Antibody swaps against an Rrf2 family regulator

The target is an Rrf2 family transcriptional regulator from Acidimicrobiia, possibly one domain of it: MQINLQKKTELAMRALRTLSTDSATAGSDLAGRIGTSLNFLSQVMAPLVRSGWVTSDRGPNGGYRLEQTAVSLLDLIEAVEGEIPTNRCVLRGSKCPGTEACALHELWLGAQEALTAELRQIPVLST

The starting antibody Fv, with its heavy (HC) and light (LC) chains each numbered sequentially: VH: EVQLQQSGGELAKPGASVKMSCKSSGYSLSASLIHWAKQAAGAGLEWIGYIATLIMRTAYNAAFKGKATLAADKSSSTAYMAAAALTSEDSAVYYCARMRHRRLEYWGQGTTLTVSS VL: DVLMTQAPLTLPVSLGDQASISCRSSQAFLVGPSKRYFEWYLQKPGQSPALLIYKASNLASGVPDRFSGSGSGTDFTLKISRVEAEDLGVYYCFQGYRLPYTFGGGTKLEIK

Modelled complex:
């Protein structure tokens, strides 16, 4: 287990912090400003567009526009990396069988509950 | 089976304080989120806050900040809610609930607080 | 704060009827993960609330399949295909998306 954000999530956070609600940012400019290739930028931005936090427009004044400013760190992590599972056994890598399968499950779940509760309170964008 | 047993009903005078308990059986409170909610007579549920017992971290509804104080004692598997400067508006049933899988899966039976006039 | 508005406030039914309860939030849950935090709770007469539906549409353990939940954005619906006596009580929607967490005002399901 690594306790760190994926690179894609880090770039997505930089993208949200770079974009404006007032104007679109061209993809080439955004890629340069957050430190990635234009090719990889589309992968970084896809979950943000699916979540409705960013819109993507074509045309000469097109690009990416910020639409939502109330995005928590948990929201971002789960949009990019997938929902943090709460029914997997920490010792087996699958769903815990029955009520007695994993000696550490309840402690691990409780720690995950505490962590996700804190991450829900952290805004990606300062207000 | 997980059960949350709340303390018995309270009758209090205006201006007093009360401390009610929520004892877990069948499950330790060593790493739990215990939420609290208020239900005044004839009214709906209002979320008060939670305590995350792993690190003793609390979060409050601003409407109850300064009114309610959440605490827990891991050794007795008991969560507590204290309420201060009571008024008749604090008369209600108060519930504790344990969050599991990010939802309130287990609820206590409620503690009725009556603040006399 | 996210205001959760339920309708109707009281729903009189006969046993065996279909019942439908709505909940509208004051903020859109248009972002993909946000409906994960939408739930329905049932409080039967003289009892504590109990989890009924989580993630808008998933039945909690032991909940019969005559219950269903649906919705997205601001509009969520709970349906009971055939009301039974054990279904009577007050239904609350709940959002655990933004602090403070909020309940709807409740819908009392009762016999005509």
């Amino acid at each position: 287990m690594q306790i760190n954000l994926q690179k894609k999530t880090e770039l997505a956070m930089r993208a949200l912090r770079t974009l404006s609600t007032d104007s679109a940012t061209a993809g080439s400019d955004l890629a340069g400003r957050i430190g990635t290739s234009l090719n990889f930028l589309s992968q970084v931005m896809a979950p943000l567009v699916r979540s409705g936090w960013v819109t993507s427009d074509r045309g000469p004044n097109g690009g990416y526009r910020l639409e939502q400013t109330a995005v928590s760190l948990l929201d971002l992590i789960e949009a990019v990396e997938g929902e943090i599972p709460t029914n997997r056994c920490v010792l087996r890598g699958s769903k815990c069988p029955g009520t007695e399968a994993c000696a550490l499950h309840e402690l691990w779940l409780g720690a995950q509950e505490a962590l996700t509760a804190e991450l829900r309170q952290i805004p990606v964008l300062s207000t | 089976e997980v059960q949350l047993q709340q303390s018995g009903g309270e009758l209090a005078k205006p201006g007093a304080s009360v401390k009610m308990s929520c004892k877990s059986s069948g499950y330790s409170l060593s790493a739990s989120l215990i939420h609290w909610a208020k239900q005044a007579a004839g009214a709906g549920l209002e979320w008060i806050g939670y305590i995350a017992t792993l690190i003793m971290r609390t979060a409050y509804n601003a409407a109850f900040k300064g009114k309610a104080t959440l605490a827990a004692d891991k050794s007795s598997s008991t969560a507590y809610m204290a309420a201060a400067a009571l008024t008749s508006e604090d008369s209600a049933v108060y519930y504790c609930a344990r969050m599991r899988h990010r939802r309130l899966e287990y609820w206590g039976q409620g503690t009725t607080l009556t603040v006399s006039s | 704060d996210v205001l959760m508005t339920q309708a109707p406030l009281t729903l009189p039914v006969s046993l065996g009827d279909q019942a439908s309860i709505s909940c509208r939030s004051s903020q859109a849950f248009l972002v993909g993960p946000s409906k994960r935090y939408f739930e329905w709770y049932l409080q039967k007469p003289g009892q504590s609330p109990a989890l009924l539906i989580y993630k808008a549409s998933n039945l909690a353990s032991g909940v019969p399949d005559r219950f269903s939940g649906s919705g997205s954005g601001t509009d969520f619906t709970l349906k009971i295909s055939r009301v039974e006596a054990e279904d009577l009580g007050v239904y609350y929607c709940f959002q655990g998306y933004r602090l403070p967490y909020t309940f709807g005002g409740g819908t009392k399901l009762e016999i005509k």

All structures and binding effects described here are predicted, and none is measured.

1. Problem: Could HC R100Y, LC R36Y and LC Y97H give the binder a tighter hold on the target? Solution: No, the predicted hold stays similar. In CDR-H3, HC Y100 still rests on target L109 but loses arginine's salt bridge to E106. In CDR-L1, LC Y36 gives up salt bridges to E78 and E83. LC H97 trades packing on D75 and R120 for a hydrogen bond to D75. New contacts from LC L30 to W53 and LC V31 to D75 may offset the losses. The starting design remains the parent sequence.

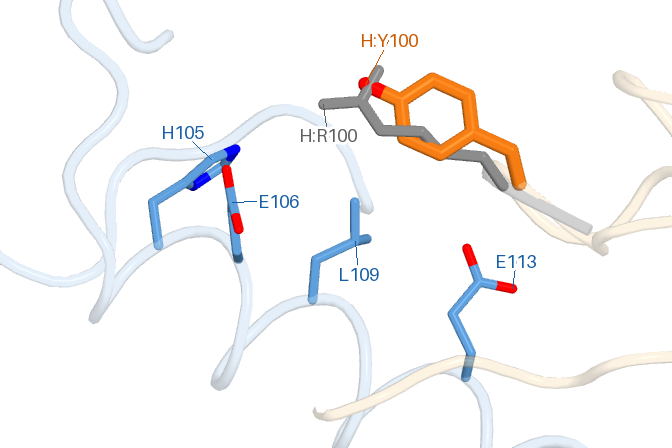
HC R100Y near target E106 and L109, with the old side chain gray, the new one orange and target residues blue. Each close-up shows one of several predicted models, with close polar atoms joined by dashes; the text follows the consensus of the predictions, so the two can differ.

2. Problem: Rate HC H101Y, LC L30P and LC R36Y as a modification to binding. Solution: Beneficial, by prediction. HC Y101 drops histidine's hydrogen bond to target T86, but its larger ring lies against N87 as well as T86 and L109. LC P30 touches Q68 and hydrogen-bonds through its backbone to W53, where leucine made no lasting contact. LC Y36 again forfeits the salt bridges, so the gain plausibly comes from the other swaps. All three enter the parent sequence.

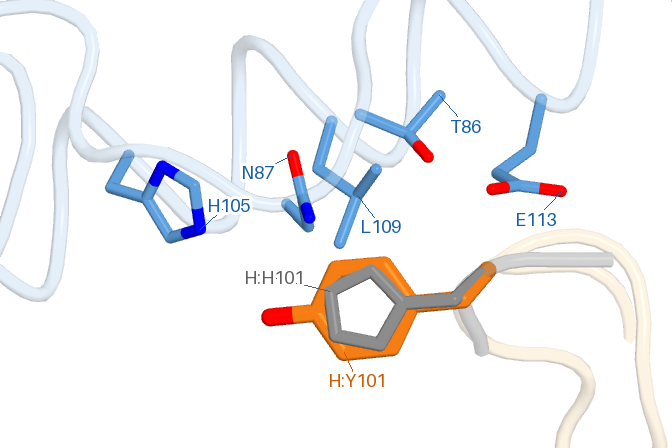
HC H101Y beside target T86, N87 and L109.

3. Problem: Should I expect HC Y27V, HC Y50D and HC R57Y to leave binding intact, or change it? Solution: Expect a change, much for the worse. The mutant cannot be placed reliably on the target. In the parent sequence, HC Y27 leans on E106, HC Y50 grazes A117 and E118, and HC R57 pairs with E118. Removing a positive charge and adding a negative one near that glutamate may be the trouble. The swaps are dropped.

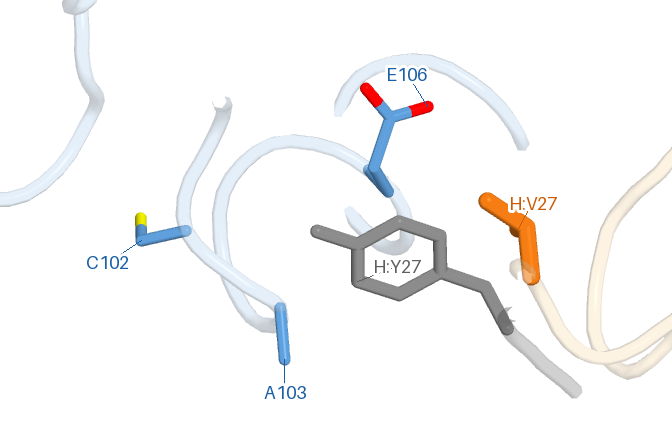
HC Y27V with target C102, A103 and E106.

4. Problem: Please excuse the basic question, but what do HC Y101F, LC Y37R and LC Y97R do to affinity? Solution: They reduce predicted affinity. HC F101 keeps tyrosine's contacts, while LC R37 and LC R97 form salt bridges with target E78 and D75. Both arginines, however, replace rings that lay against R120. Lost packing and like charges near R120 may outweigh the new pairs. The parent sequence stands.

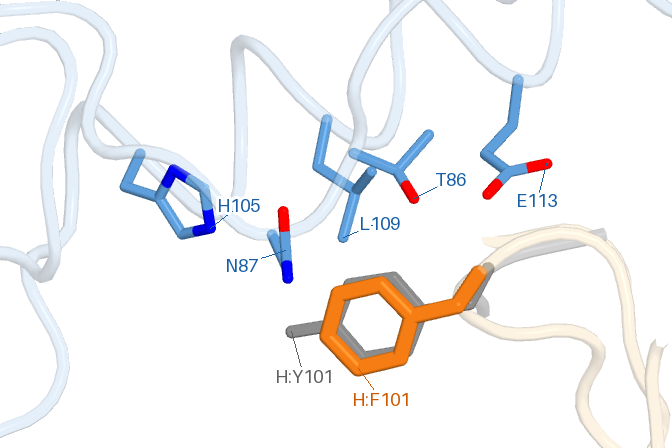
HC Y101F among target T86, N87, H105 and L109.

5. Problem: Could HC R57Y, LC Y37F and LC K55L tighten the hold? Solution: No, the predicted hold is far looser, with no dependable binding arrangement. The swaps remove the charges that paired HC R57 with target E118 and LC K55 with E83, plus the hydroxyl of LC Y37, whose ring met R120. Those salt bridges at separate parts of the site seem the likelier loss. Nothing is kept.

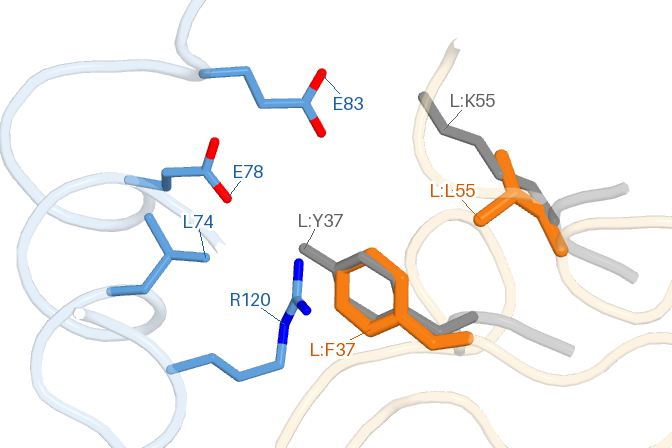
LC Y37F and LC K55L with target E78, E83 and R120.

6. Problem: Rate HC L33Y, HC R98F and LC V31S as a modification. Solution: Very harmful, most likely. HC Y33 extends leucine's packing on target E113 and A114 to A117, and LC S31 exchanges contact with D75 for hydrogen bonds to S51, W53 and Q68. But HC F98 cannot keep the salt bridge to E106, and HC R100 slips off L109. Disturbing the base of CDR-H3 may cost more than the additions return. The parent sequence is unchanged.

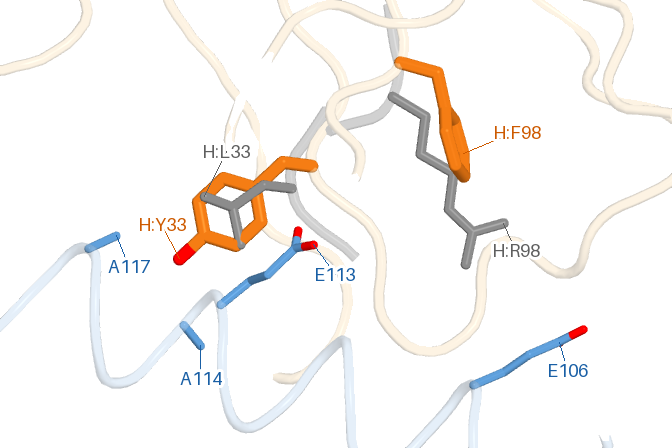
HC L33Y and HC R98F with target E106, E113, A114 and A117.

7. Problem: Should I expect HC A31D, HC I55L and LC G96S to leave binding intact? Solution: No, expect it to worsen greatly. The modelled complex is too uncertain to read. HC A31 previously sat against target G110, a close approach to the helix that probably leaves little room for a charged aspartate. LC G96 bonded to R120 through its backbone, and HC I55 had no stable partner. The mutant is set aside.

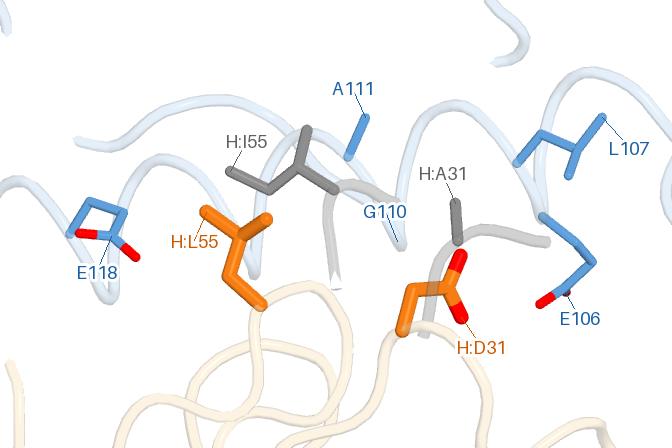
HC A31D and HC I55L near target L107, G110 and E118.

8. Problem: A basic question: what do HC Y27W, HC Y50F and LC Y97L do to affinity? Solution: They reduce it in the prediction. HC W27 loses tyrosine's contact with target E106, and HC F50 only brushes A117. LC L97 cannot hydrogen-bond to D75 and scarcely reaches R120. Each swap removes a hydroxyl, and the more hydrophobic replacements may suit these charged surroundings less well. None is carried forward.

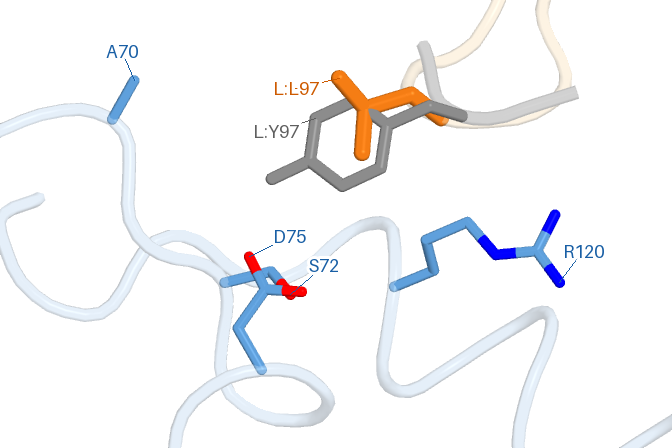
LC Y97L near target D75 and R120.

9. Problem: Could HC R98Y, HC R100F and LC G96Y give a tighter hold? Solution: No, a looser hold is predicted. Both CDR-H3 arginines formed salt bridges with target E106, which neutral rings cannot replace. LC Y96 also loses glycine's backbone bond to R120. Fresh contacts with L107, V71 and S72 apparently fail to compensate, and the parent sequence stays.

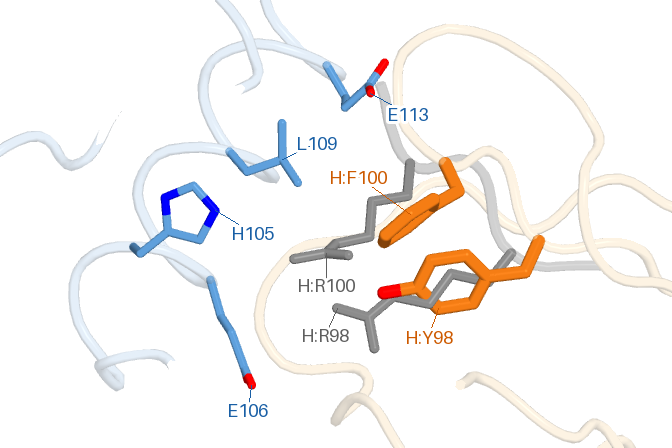
HC R100F and HC R98Y near target E106, L109 and E113.

10. Problem: Rate HC R102F, LC P33N and LC Y97T as a modification. Solution: Beneficial, most likely. HC F102 surrenders a salt bridge to target E78 but settles against I84, T86, Q112, E113 and T116, keeping its backbone bond to E113. LC N33, unlike the proline, hydrogen-bonds to E78. The pair may divide the work, with the ring filling space between loop and helix while asparagine serves the acid. LC T97 loses D75 and only skims R120. All three join the parent sequence.

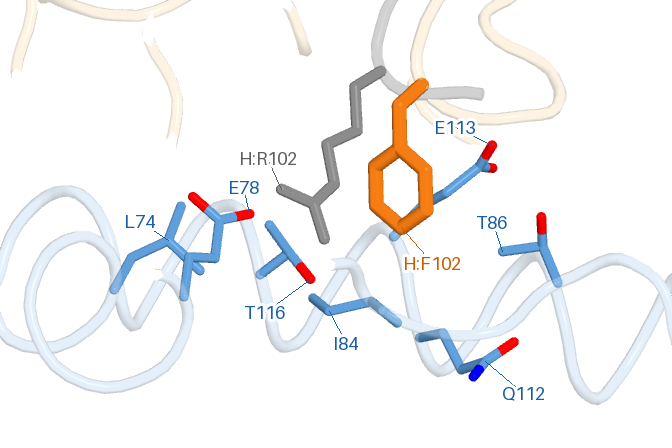
HC R102F among target E78, I84, T86, E113 and T116.

11. Problem: Should I expect HC Y27H, HC M99I and LC Y36K to change binding? Solution: Yes, for the worse, by prediction. LC Y36 now lies against target E78 and E83 and bonds to the E83 backbone. Lysine gains a salt bridge to E78 but loses that bond. HC H27 leaves E106, HC I99 touches E113 as methionine did, and HC F102 lifts off I84. Restoring charge seems insufficient to cover these losses, and the swaps are discarded.

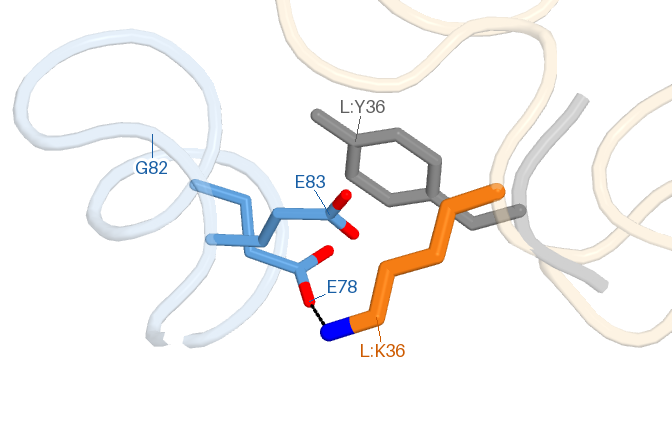
LC Y36K beside target E78, G82 and E83.

12. Problem: Forgive the simple question, but what do HC Y27L, HC L54E and HC Y101R do to affinity? Solution: They lower predicted affinity. HC L27 misses target E106. HC E54 abandons A111 and A114, a nonpolar patch that offers a carboxylate little. HC R101 keeps T86 and the backbone bond to E113, but loses tyrosine's packing on L109 and hydrogen bond to H105. The parent sequence is retained.

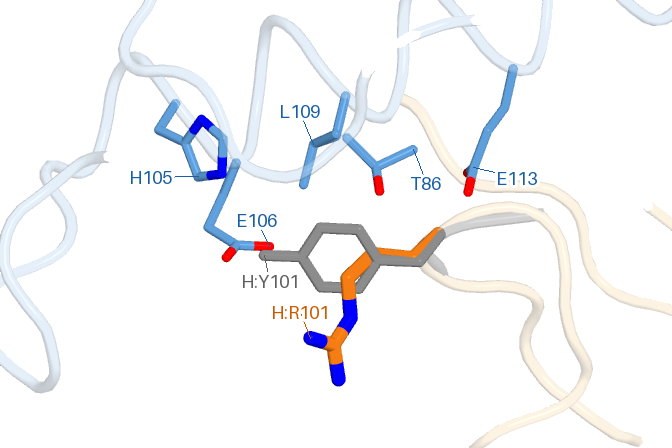
HC Y101R near target T86, H105 and L109.

13. Problem: Could HC L54W, LC P30F and LC K55Y tighten the hold? Solution: No, the modelled hold is much looser. HC W54 keeps target A114 but loses A111, and LC F30 merely grazes W53, where proline packed. LC Y55 loses the salt bridge to E83, although LC K35 takes it up, and LC N33 stops bonding to E78. The bulky rings may fit these surfaces poorly. None is kept.

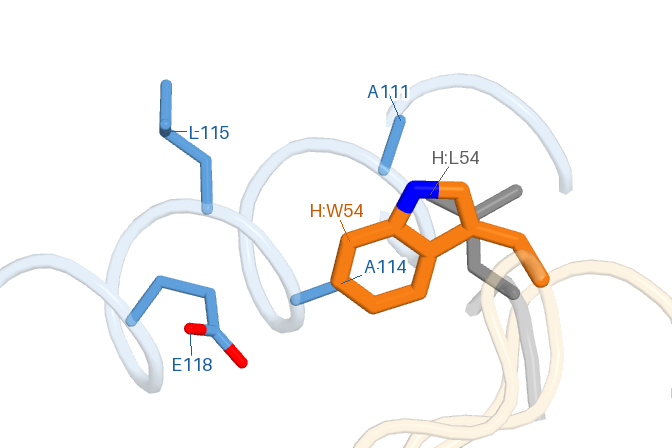
HC L54W with target A111, A114 and E118.

14. Problem: Rate LC P30S, LC Y36E and LC G96N as a modification. Solution: Strongly harmful, by prediction. LC S30 loses target W53, and LC E36 leaves E78 and E83, plausibly repelled by their like charges. LC N96 preserves the backbone bond to R120. HC contacts with I84, E113 and E118 also lapse, suggesting effects across the interface. The parent sequence stands.

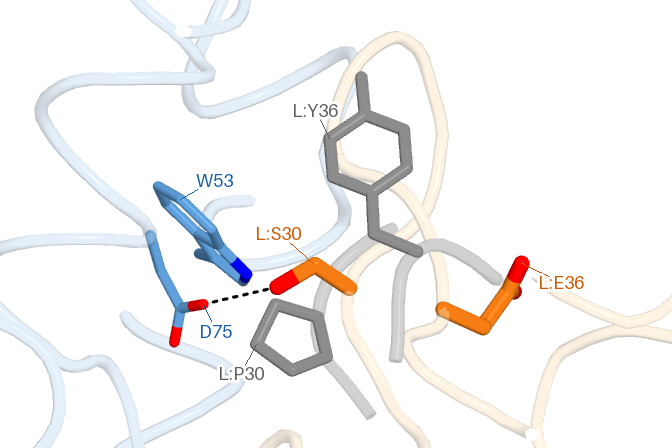
LC Y36E and LC P30S with target W53 and D75, the old binder laid onto the new pose.

15. Problem: Should I expect HC Y50S, HC I55D and LC K55R to preserve binding, or change it? Solution: Expect a large change for the worse, with no trustworthy fit emerging. Serine is probably too short to replace HC Y50 against target A117 and Q121. Aspartate puts a negative charge where HC I55 rested on E118. LC K55R conserves the charge facing E83, making it a less obvious suspect. The mutant is dropped.

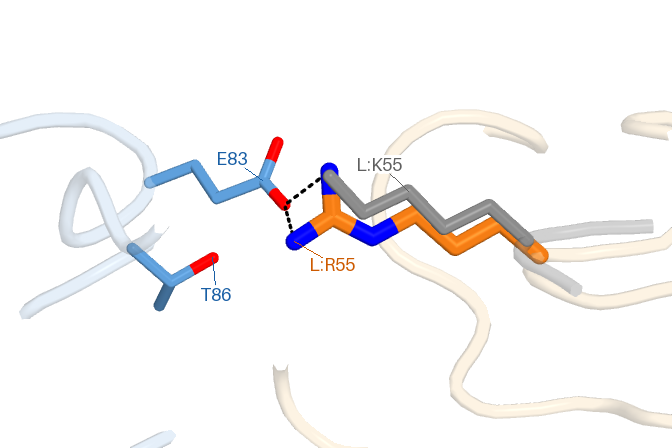
LC K55R near target E83 and T86.

16. Problem: Please excuse the basic question, but what do HC M99Q, LC V31P and LC G32A do to affinity? Solution: They raise predicted affinity. HC Q99 keeps methionine's packing on target E113 and adds a hydrogen bond through its amide. LC P31 and LC A32 settle on S51 and A79, where the old residues only skimmed the surface. They may also stiffen CDR-L1. Some packing on A114 and Q112 is lost, but all three swaps are carried forward.

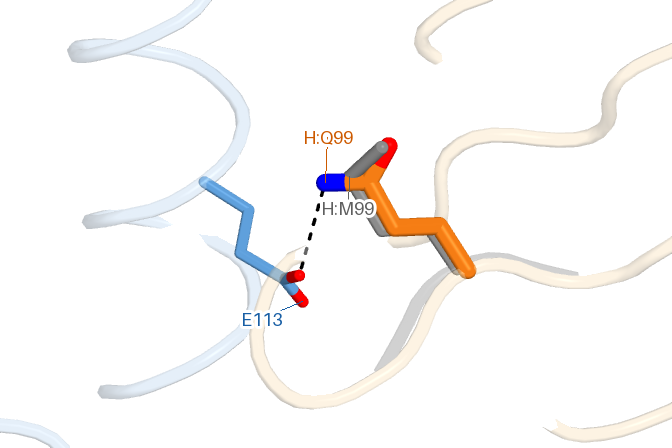
HC M99Q beside target E113.

Mutant 16 is the best design, predicted to bind far better than the start, with moderate confidence in its interface: VH: EVQLQQSGGELAKPGASVKMSCKSSGYSLSASLIHWAKQAAGAGLEWIGYIATLIMRTAYNAAFKGKATLAADKSSSTAYMAAAALTSEDSAVYYCARQRYFRLEYWGQGTTLTVSS VL: DVLMTQAPLTLPVSLGDQASISCRSSQAFPPANSKYYFEWYLQKPGQSPALLIYKASNLASGVPDRFSGSGSGTDFTLKISRVEAEDLGVYYCFQGTRLPYTFGGGTKLEIK

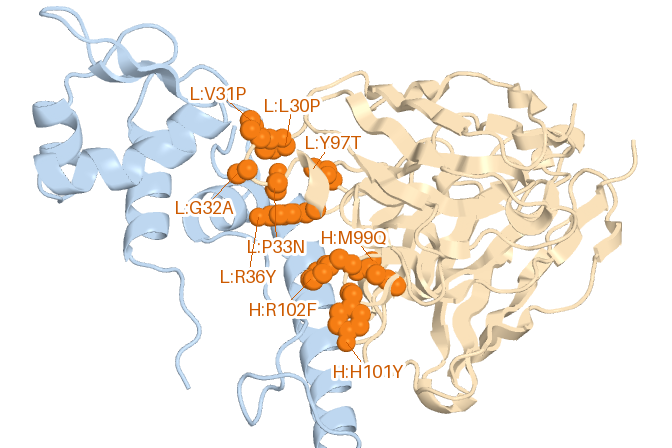
The final complex, with the target pale blue, the binder pale orange and side chains that differ from the start as orange spheres.

What does this target want? Because the swaps came in groups, each preference is an inference. The predictions favor a CDR-H3 with aromatic rings at HC 101 and 102, covering the target's I84–T86 loop and the helix around L109 and T116, and a neutral hydrogen-bond donor at HC 99 for E113. They favor keeping the arginines at HC 98 and 100 near E106, HC R57 opposite E118 and LC K55 opposite E83.

Along the same helix, the favored residues are tyrosines at HC 27 and 50, alanine at HC 31 against G110, and aliphatic side chains at HC 54 and 55. In CDR-L1 they are compact residues at LC 30 to 32 against W53, S51 and A79, with asparagine at LC 33 and tyrosines at LC 36 and 37 around E78. Glycine at LC 96 holds a backbone bond to R120.

The predictions disfavor acidic swaps facing this glutamate-rich surface and bulky rings at HC 54 or LC 30. They also caution against giving up a well-packed ring just to gain a salt bridge.